# Nanobody mutations against a Paenibacillaceae 2Fe-2S domain protein

The target is a 2Fe-2S iron-sulfur cluster binding domain-containing protein from Paenibacillaceae.

Target sequence: MPTDRHTVSFNPDGKSVTVKAGTTLLTAARAAGVRIPVRCEGKMGCLMCKVTLEPPQAGVLPPAEGERRKLGGSLDAGTRLACQAKVCGDVSVTTPEDPLKRAVRLQLERQNQADDDFWR

Starting nanobody, numbered sequentially along the chain: QWQLVESGGGLVQAGGSLRLSCTASGFTFSNYAMGWYRQTAGNEREWVALILPSGTTFYADSVKGRFTISRDNAKNTVYLQMNSLKPEDTAVYYCTAEDSYSPERYKQYWGQGTPVTVSS

Predicted starting complex, target first:
């Protein structure tokens, strides 16, 4: 009767998936078709799989000592390593912005700021 | 108005056993994930165990095989059976309740704690 499946929602993609408790956020992202960058294949060495939870730490198991040491105070802001964070409830996950998309966005913001200054 | 009240702490010799209890009121107990944390002087609180509404359990590596978390929904009570106690298990133990079904309404409730001392 009790089910042990939980919904993981990914932002900004707007995708979601239902997974078993104990599934990592990285595995959930792959099941939902959401890309999360990794280089260490989930071994925590590269810290590229950072995601942000809102509310902080809702719906995931508390971090193990190794993850706590690597993330430190970022944990209070809701940062987790997707390869390490395991689902234990419904969770809302914000994935990092693609570096290329960030570079384009920053360039567009510089253009918009220059145009505004010109007409002032 | 919610409440979590821990009991069962005390002084015990190494190798001994204790059973902690935590009785909840003011929320729908059967819908909450229940857990235990512990804190030694001068350190951050350390997660110990979690039990989901489904009955699925999770443990910190340091207590796995020695501690057992269980719940009795009829009594609104969560238990921590602590066996093979070691001096490093000496801490104040805190009961927690988490609403893991609603990230946007996430709440974590804490009891006041019950001290456990394990003598060598």
């Amino acid at each position: 009767m009790p089910t042990d499946r939980h919904t993981v929602s990914f932002n900004p993609d707007g995708k979601s998936v239902t997974v078993k408790a104990g599934t990592t956020l990285l595995t959930a992202a792959r099941a939902a078709g959401v890309r999360i960058p990794v280089r260490c294949e989930g071994k925590m060495g590269c810290l590229m799989c950072k995601v942000t939870l809102e509310p902080p730490q809702a719906g995931v198991l508390p971090p193990a000592e190794g993850e706590r040491r690597k993330l430190g105070g970022s944990l209070d802001a809701g940062t987790r390593l997707a390869c390490q964070a395991k689902v234990c409830g419904d969770v809302s996950v914000t994935t990092p912005e693609d570096p290329l998309k960030r570079a384009v966005r920053l360039q567009l913001e510089r253009q918009n700021q220059a145009d505004d200054d010109f007409w002032r | 108005q919610w409440q979590l009240v821990e009991s069962g702490g005390g002084l015990v010799q190494a190798g001994g056993s204790l059973r902690l209890s935590c009785t909840a009121s003011g929320f729908t107990f059967s819908n909450y994930a229940m857990g235990w944390y512990r804190q030694t002087a001068g350190n951050e609180r350390e997660w110990v165990a979690l039990i989901l509404p489904s009955g699925t359990t999770f443990y910190a590596d340091s207590v796995k095989g020695r501690f057992t978390i269980s719940r009795d929904n009829a009594k609104n009570t969560v238990y921590l059976q602590m066996n093979s106690l070691k001096p490093e298990d000496t801490a104040v133990y805190y009961c927690t309740a988490e609403d893991s079904y609603s990230p946007e309404r996430y709440k974590q409730y804490w009891g006041q704690g019950t001290p456990v001392t394990v003598s060598s």

All structures here are predicted, and every binding outcome comes from scoring those models rather than from measurement.

## Round 1: S100->P and K107->V

Together, the binder's CDR3 mutations S100->P and K107->V rank worse than the starting sequence, which remains the working design. Proline restricts the backbone and valine removes a positive charge, but neither design is placed reliably on the target, so contacts cannot explain the result.

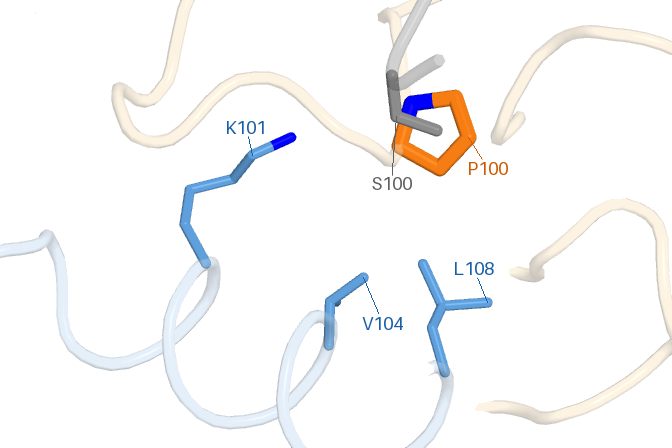
S100->P near target K101, V104 and L108, with the old binder laid onto the new pose and, as in all close-ups, the old side chain gray, the new one orange and target residues blue. The close-ups each come from a single predicted structure, whose polar contacts are dashed; some don't hold up in repeat predictions, and the text doesn't count them.

## Round 2: L52->F

L52->F in CDR2 is predicted to diminish binding and is dropped. The binder's position is uncertain with either leucine or the larger aromatic ring, leaving no structural explanation.

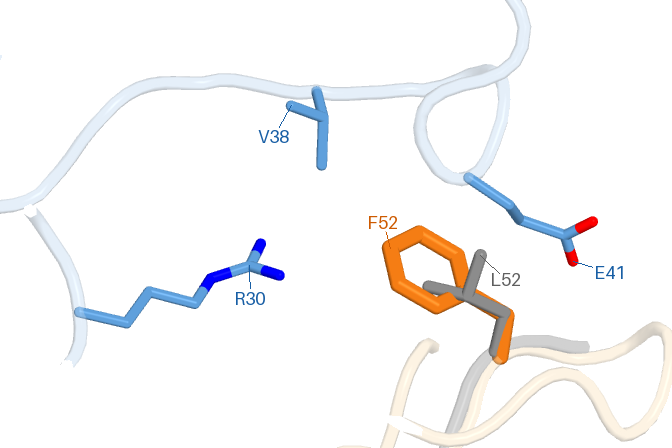
L52->F near target R30, V38 and E41, with the old binder laid onto the new pose.

## Round 3: S100->T

S100->T in CDR3 is predicted to boost binding and enters the working design. The previously unplaced binder now adopts a defined pose, in which T100 rests against target C88 and G89 and shares a backbone-to-backbone hydrogen bond with target D90.

Threonine keeps serine's hydroxyl and adds a methyl group. The extra carbon may improve packing, while the branched side chain may encourage an extended backbone suited to pairing with the target's main chain.

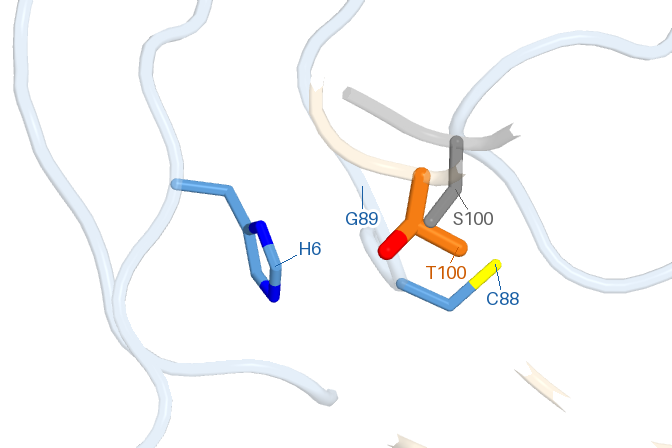
S100->T with target H6, C88 and G89.

## Round 4: L50->Q and P103->R

With L50->Q in CDR2 and P103->R in CDR3, the modelled interaction gets much weaker, and neither is kept. Binder L50 lies against target C88 and binder P103 against target D90 in the working design, whereas the variant cannot be placed with confidence. Glutamine may spoil a nonpolar contact, or losing proline may loosen the loop; the two effects cannot be separated.

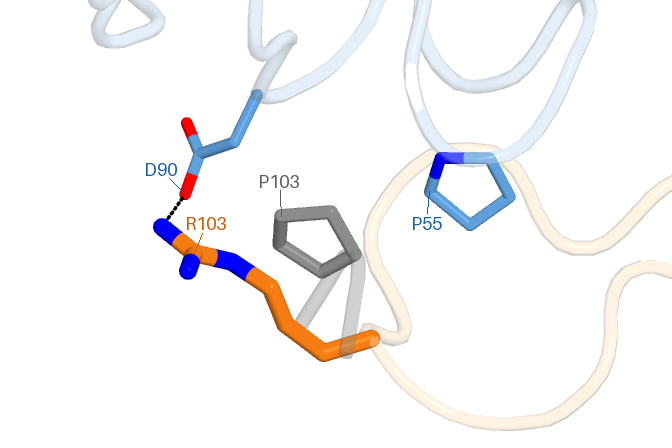
P103->R with target P55 and D90.

## Round 5: E98->R

The CDR3 charge reversal E98->R is strongly disfavored by the calculation and is discarded. Binder E98 has no consistent partner on the target, yet the defined pose disappears with arginine. Direct contacts do not explain this, although an effect on loop shape or local charge is possible.

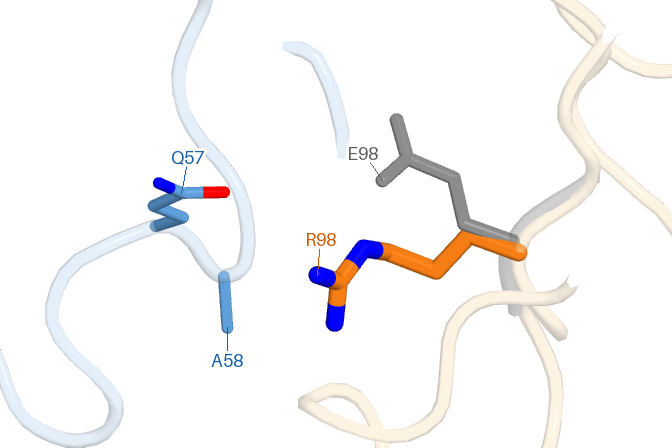
E98->R near target Q57 and A58, with the variant laid onto the earlier design's pose.

## Round 6: Y101->N

Y101->N in CDR3 ranks far worse, so tyrosine stays. Binder Y101 only grazes target H6 and D90, but the asparagine variant has no dependable placement. The loss exceeds what such light contact suggests, and the ring may also help shape the loop beside binder T100.

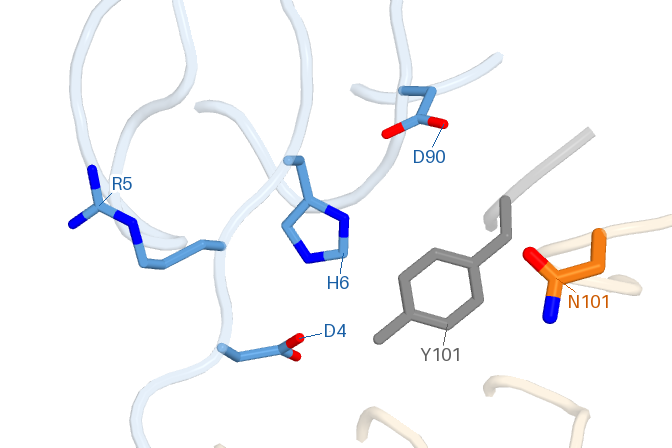
Y101->N near target D4, R5, H6 and D90, with the variant laid onto the earlier design's pose.

## Round 7: S102->N and E104->P

The CDR3 pair S102->N and E104->P is superior by the score, and both join T100 in the working design. Binder position 102 makes no persistent target contact before or after. Position 104 goes from having none to brushing target P55.

So small a contact is unlikely to explain the gain alone. Proline may stiffen the loop in a useful shape, but neither mutation is tested singly, so the credit belongs to the pair.

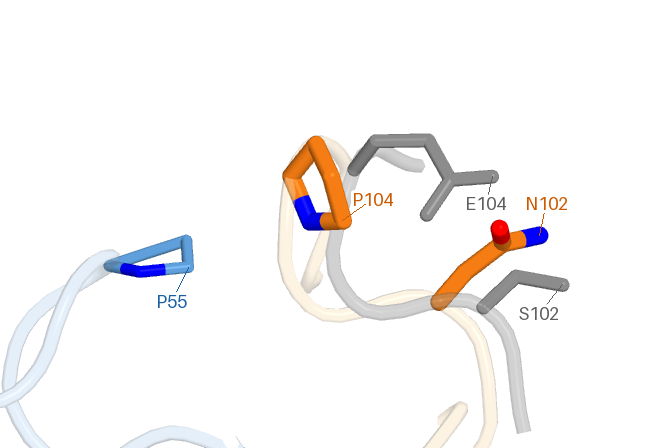
S102->N and E104->P with target P55.

## Round 8: T100->P and P104->E

Combining T100->P with the reversion P104->E is predicted to diminish binding sharply, and the working design stands. The pose becomes uncertain, and with it the backbone hydrogen bond from binder T100 to target D90 and the light touch of binder P104 on target P55.

Proline lacks a backbone NH and restricts main-chain geometry, which could hinder pairing at position 100. That would agree with round 1, but both rounds include a second mutation.

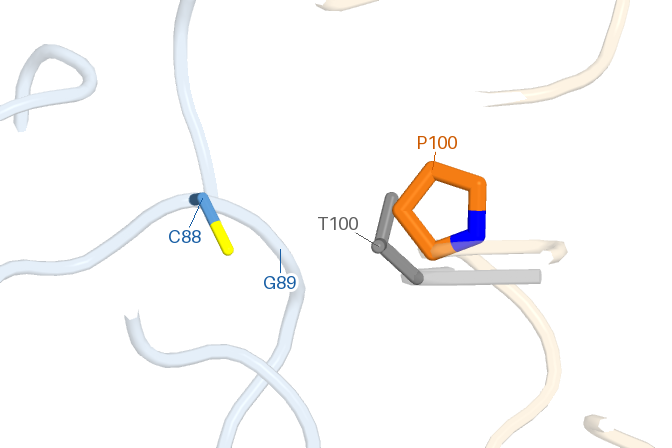
T100->P with target C88 and G89.

## Round 9: S54->T

S54->T in CDR2 is far inferior by the score and is not retained. Binder S54 sits against target D4, while threonine reaches target P2, T3 and D4 and adds a hydrogen bond to D4. These added contacts do not account for the loss. One possibility is that a branched side chain keeps the loop from settling well around the aspartate.

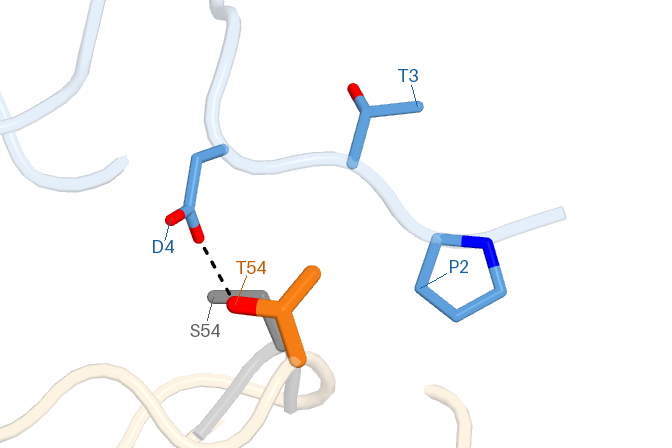
S54->T with target P2, T3 and D4.

## Round 10: T100->F and Y106->L

The calculation strongly disfavors T100->F with Y106->L, and both CDR3 mutations are dropped. In the working design, binder T100 pairs with the backbone of target D90, and binder Y106 leans on target P55 and A58. The variant has no trustworthy pose. Phenylalanine may be too bulky for close backbone pairing, or leucine may fail to replace the tyrosine's broad surface.

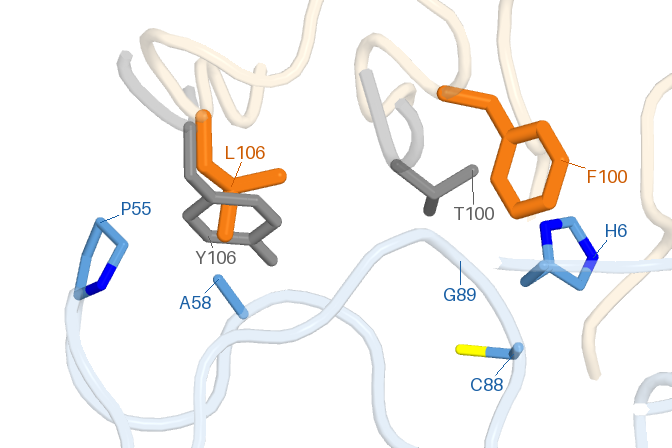
T100->F and Y106->L near target H6, P55, A58, C88 and G89, with the variant laid onto the earlier design's pose.

## Round 11: L52->I and F58->I

L52->I and F58->I in CDR2 make the modelled interaction much weaker and are rejected. Beforehand, binder L52 meets target C88, and binder F58 covers target A21, G22 and L61; afterwards, the binder's placement is unresolved. Both replacements remain hydrophobic, which suggests that shape matters at one or both positions.

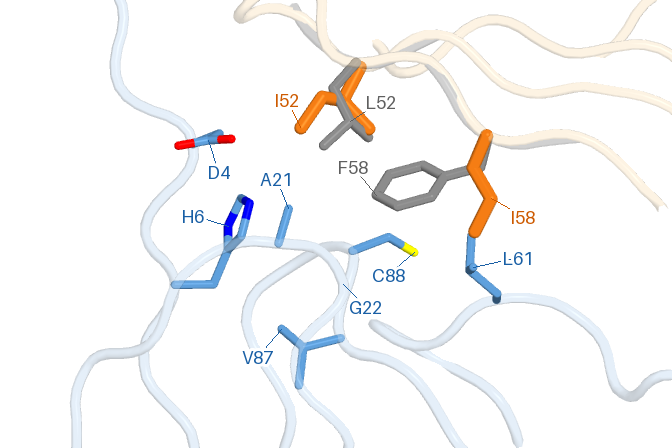
L52->I and F58->I near target D4, H6, A21, G22, L61, V87 and C88, with the variant laid onto the earlier design's pose.

## Round 12: L50->W

The single CDR2 mutation L50->W ranks far worse, and leucine is retained. Binder L50 fits against target C88, but no reliable complex emerges with tryptophan. The large indole probably exceeds the available space, so extra hydrophobic surface appears to be of no help here.

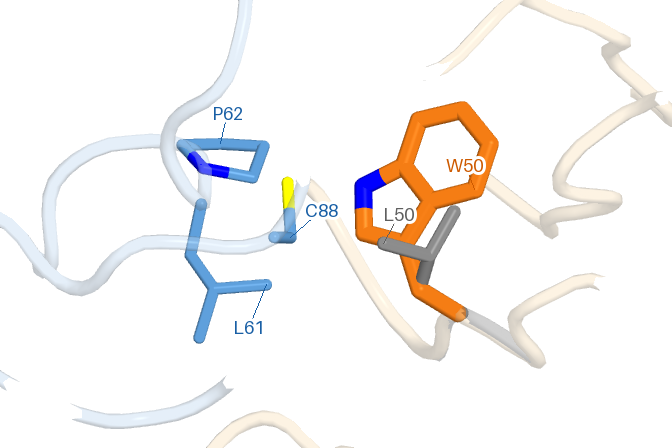
L50->W near target L61, P62 and C88, with the variant laid onto the earlier design's pose.

## Round 13: S54->G

With S54->G in CDR2, the modelled interaction gets stronger, and the mutation is carried forward. Serine's packing against target D4 gives way to a hydrogen bond from the glycine backbone. The backbones of binder G55 and T56 also gain hydrogen bonds to target D4, and binder L52 now lies against it.

Glycine has no side chain and permits unusual backbone angles, which may let the turn close around the aspartate and point its NH groups at the carboxylate. This would also explain why the bulkier threonine fares poorly in round 9.

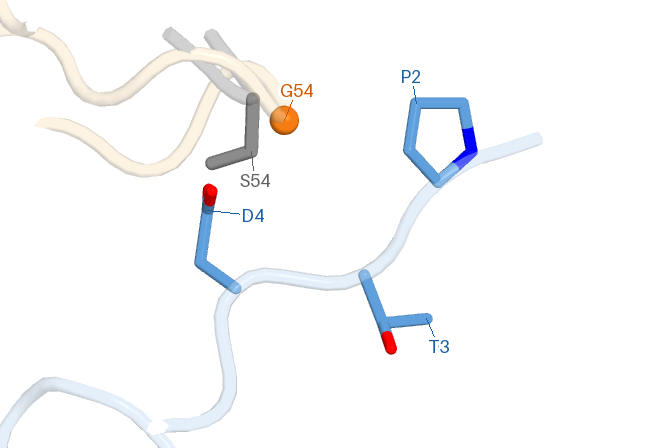
S54->G with target P2, T3 and D4.

## Round 14: L52->P and F58->M

L52->P together with F58->M is predicted to diminish binding greatly, so neither is adopted. Binder L52 now bridges target D4 and C88, and binder F58 still covers target A21, G22 and L61, while the variant has no settled position. Proline may distort CDR2, and flexible methionine may be a poor substitute for a flat ring. As in round 11, either mutation or both could be responsible.

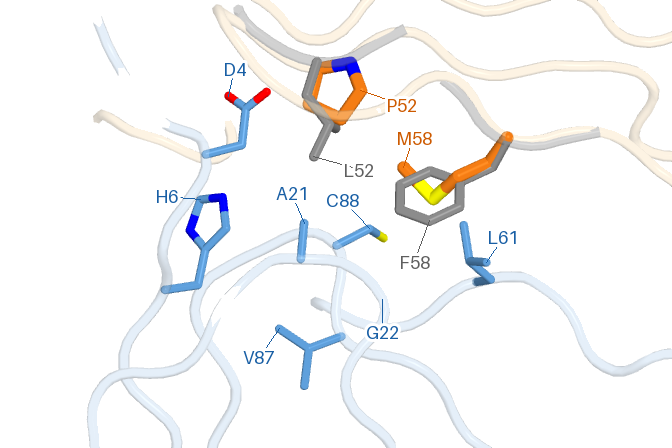
L52->P and F58->M near target D4, H6, A21, G22, L61, V87 and C88, with the variant laid onto the earlier design's pose.

## Round 15: Y101->Q

Y101->Q in CDR3 is inferior by the score and is set aside. In the current working design, binder Y101 hydrogen-bonds to the backbone of target R5 and rests against target H6. Glutamine loses both interactions and makes only glancing contact with target D90. Taken with round 6, this suggests that a polar amide cannot replace tyrosine's combination of ring and hydroxyl.

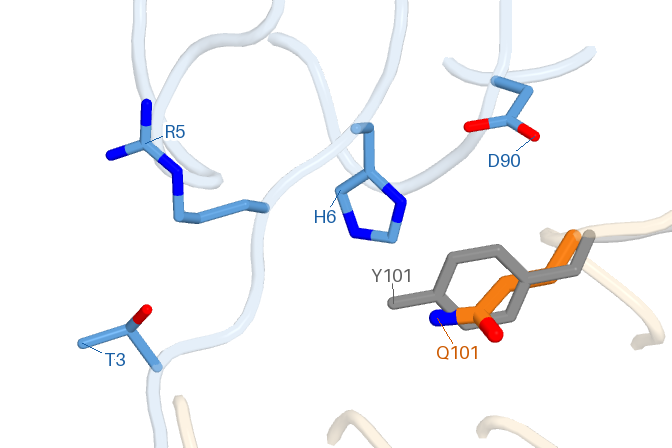
Y101->Q with target T3, R5, H6 and D90.

## Round 16: G55->R

G55->R in CDR2 leaves predicted binding essentially unchanged, and the working design keeps glycine. Either residue hydrogen-bonds to target D4 through its backbone, and arginine adds no salt bridge in the model. A contact made by the main chain plausibly explains the tolerance.

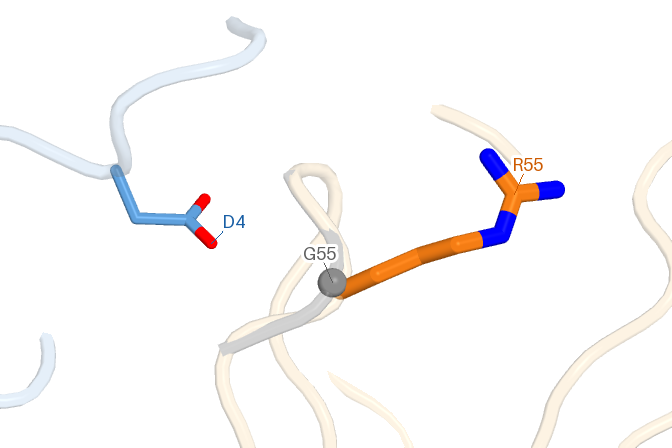
G55->R with target D4.

## Final design: S54->G, S100->T, S102->N and E104->P

The best design is the one reached in round 13. It ranks far better than the start, and its interface is predicted with moderate confidence.

Final sequence: QWQLVESGGGLVQAGGSLRLSCTASGFTFSNYAMGWYRQTAGNEREWVALILPGGTTFYADSVKGRFTISRDNAKNTVYLQMNSLKPEDTAVYYCTAEDTYNPPRYKQYWGQGTPVTVSS

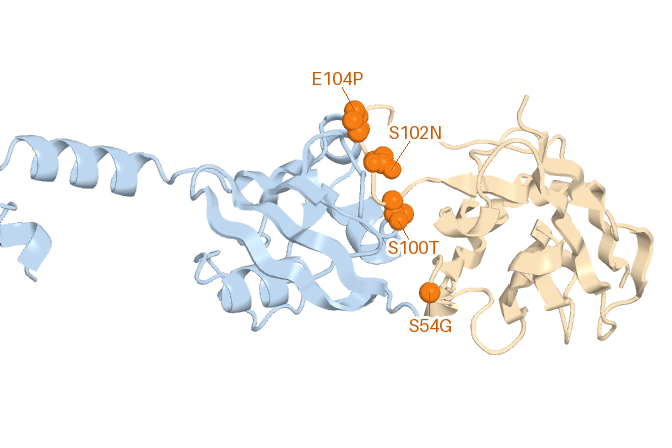
The whole final complex, with the target pale blue, the binder pale orange and the side chains that differ from the start shown as orange spheres.

## What the predictions favor against this target

The predictions favor a CDR2 turn that surrounds target D4 with backbone hydrogen bonds from binder G54, G55 and T56, supported by the T56 side chain. Position 54 does best with glycine, less well with serine and worst with threonine, whereas position 55 tolerates arginine.

Beside this turn, the models favor closely fitting hydrophobic side chains. Binder L50 and L52 meet target C88, binder F58 covers target A21, G22 and L61, and the untested framework residue W47 lies against target L61 and P62. In CDR3, they favor a small, branched threonine at 100, pairing with the backbone of target D90, and a tyrosine at 101, reaching target R5 and H6. Binder N102 and P104 are favored as a pair despite little direct contact.

The single mutations to avoid, by these predictions, are tryptophan at binder position 50, threonine at 54, arginine at 98 and asparagine or glutamine at 101, along with phenylalanine at 52 in the starting sequence. Replacing L52 and F58 together is also disfavored, as are the tested pairs containing glutamine at 50 or proline or phenylalanine at 100. Overall, the calculation appears to reward backbone fit and side-chain shape more than added bulk or positive charge.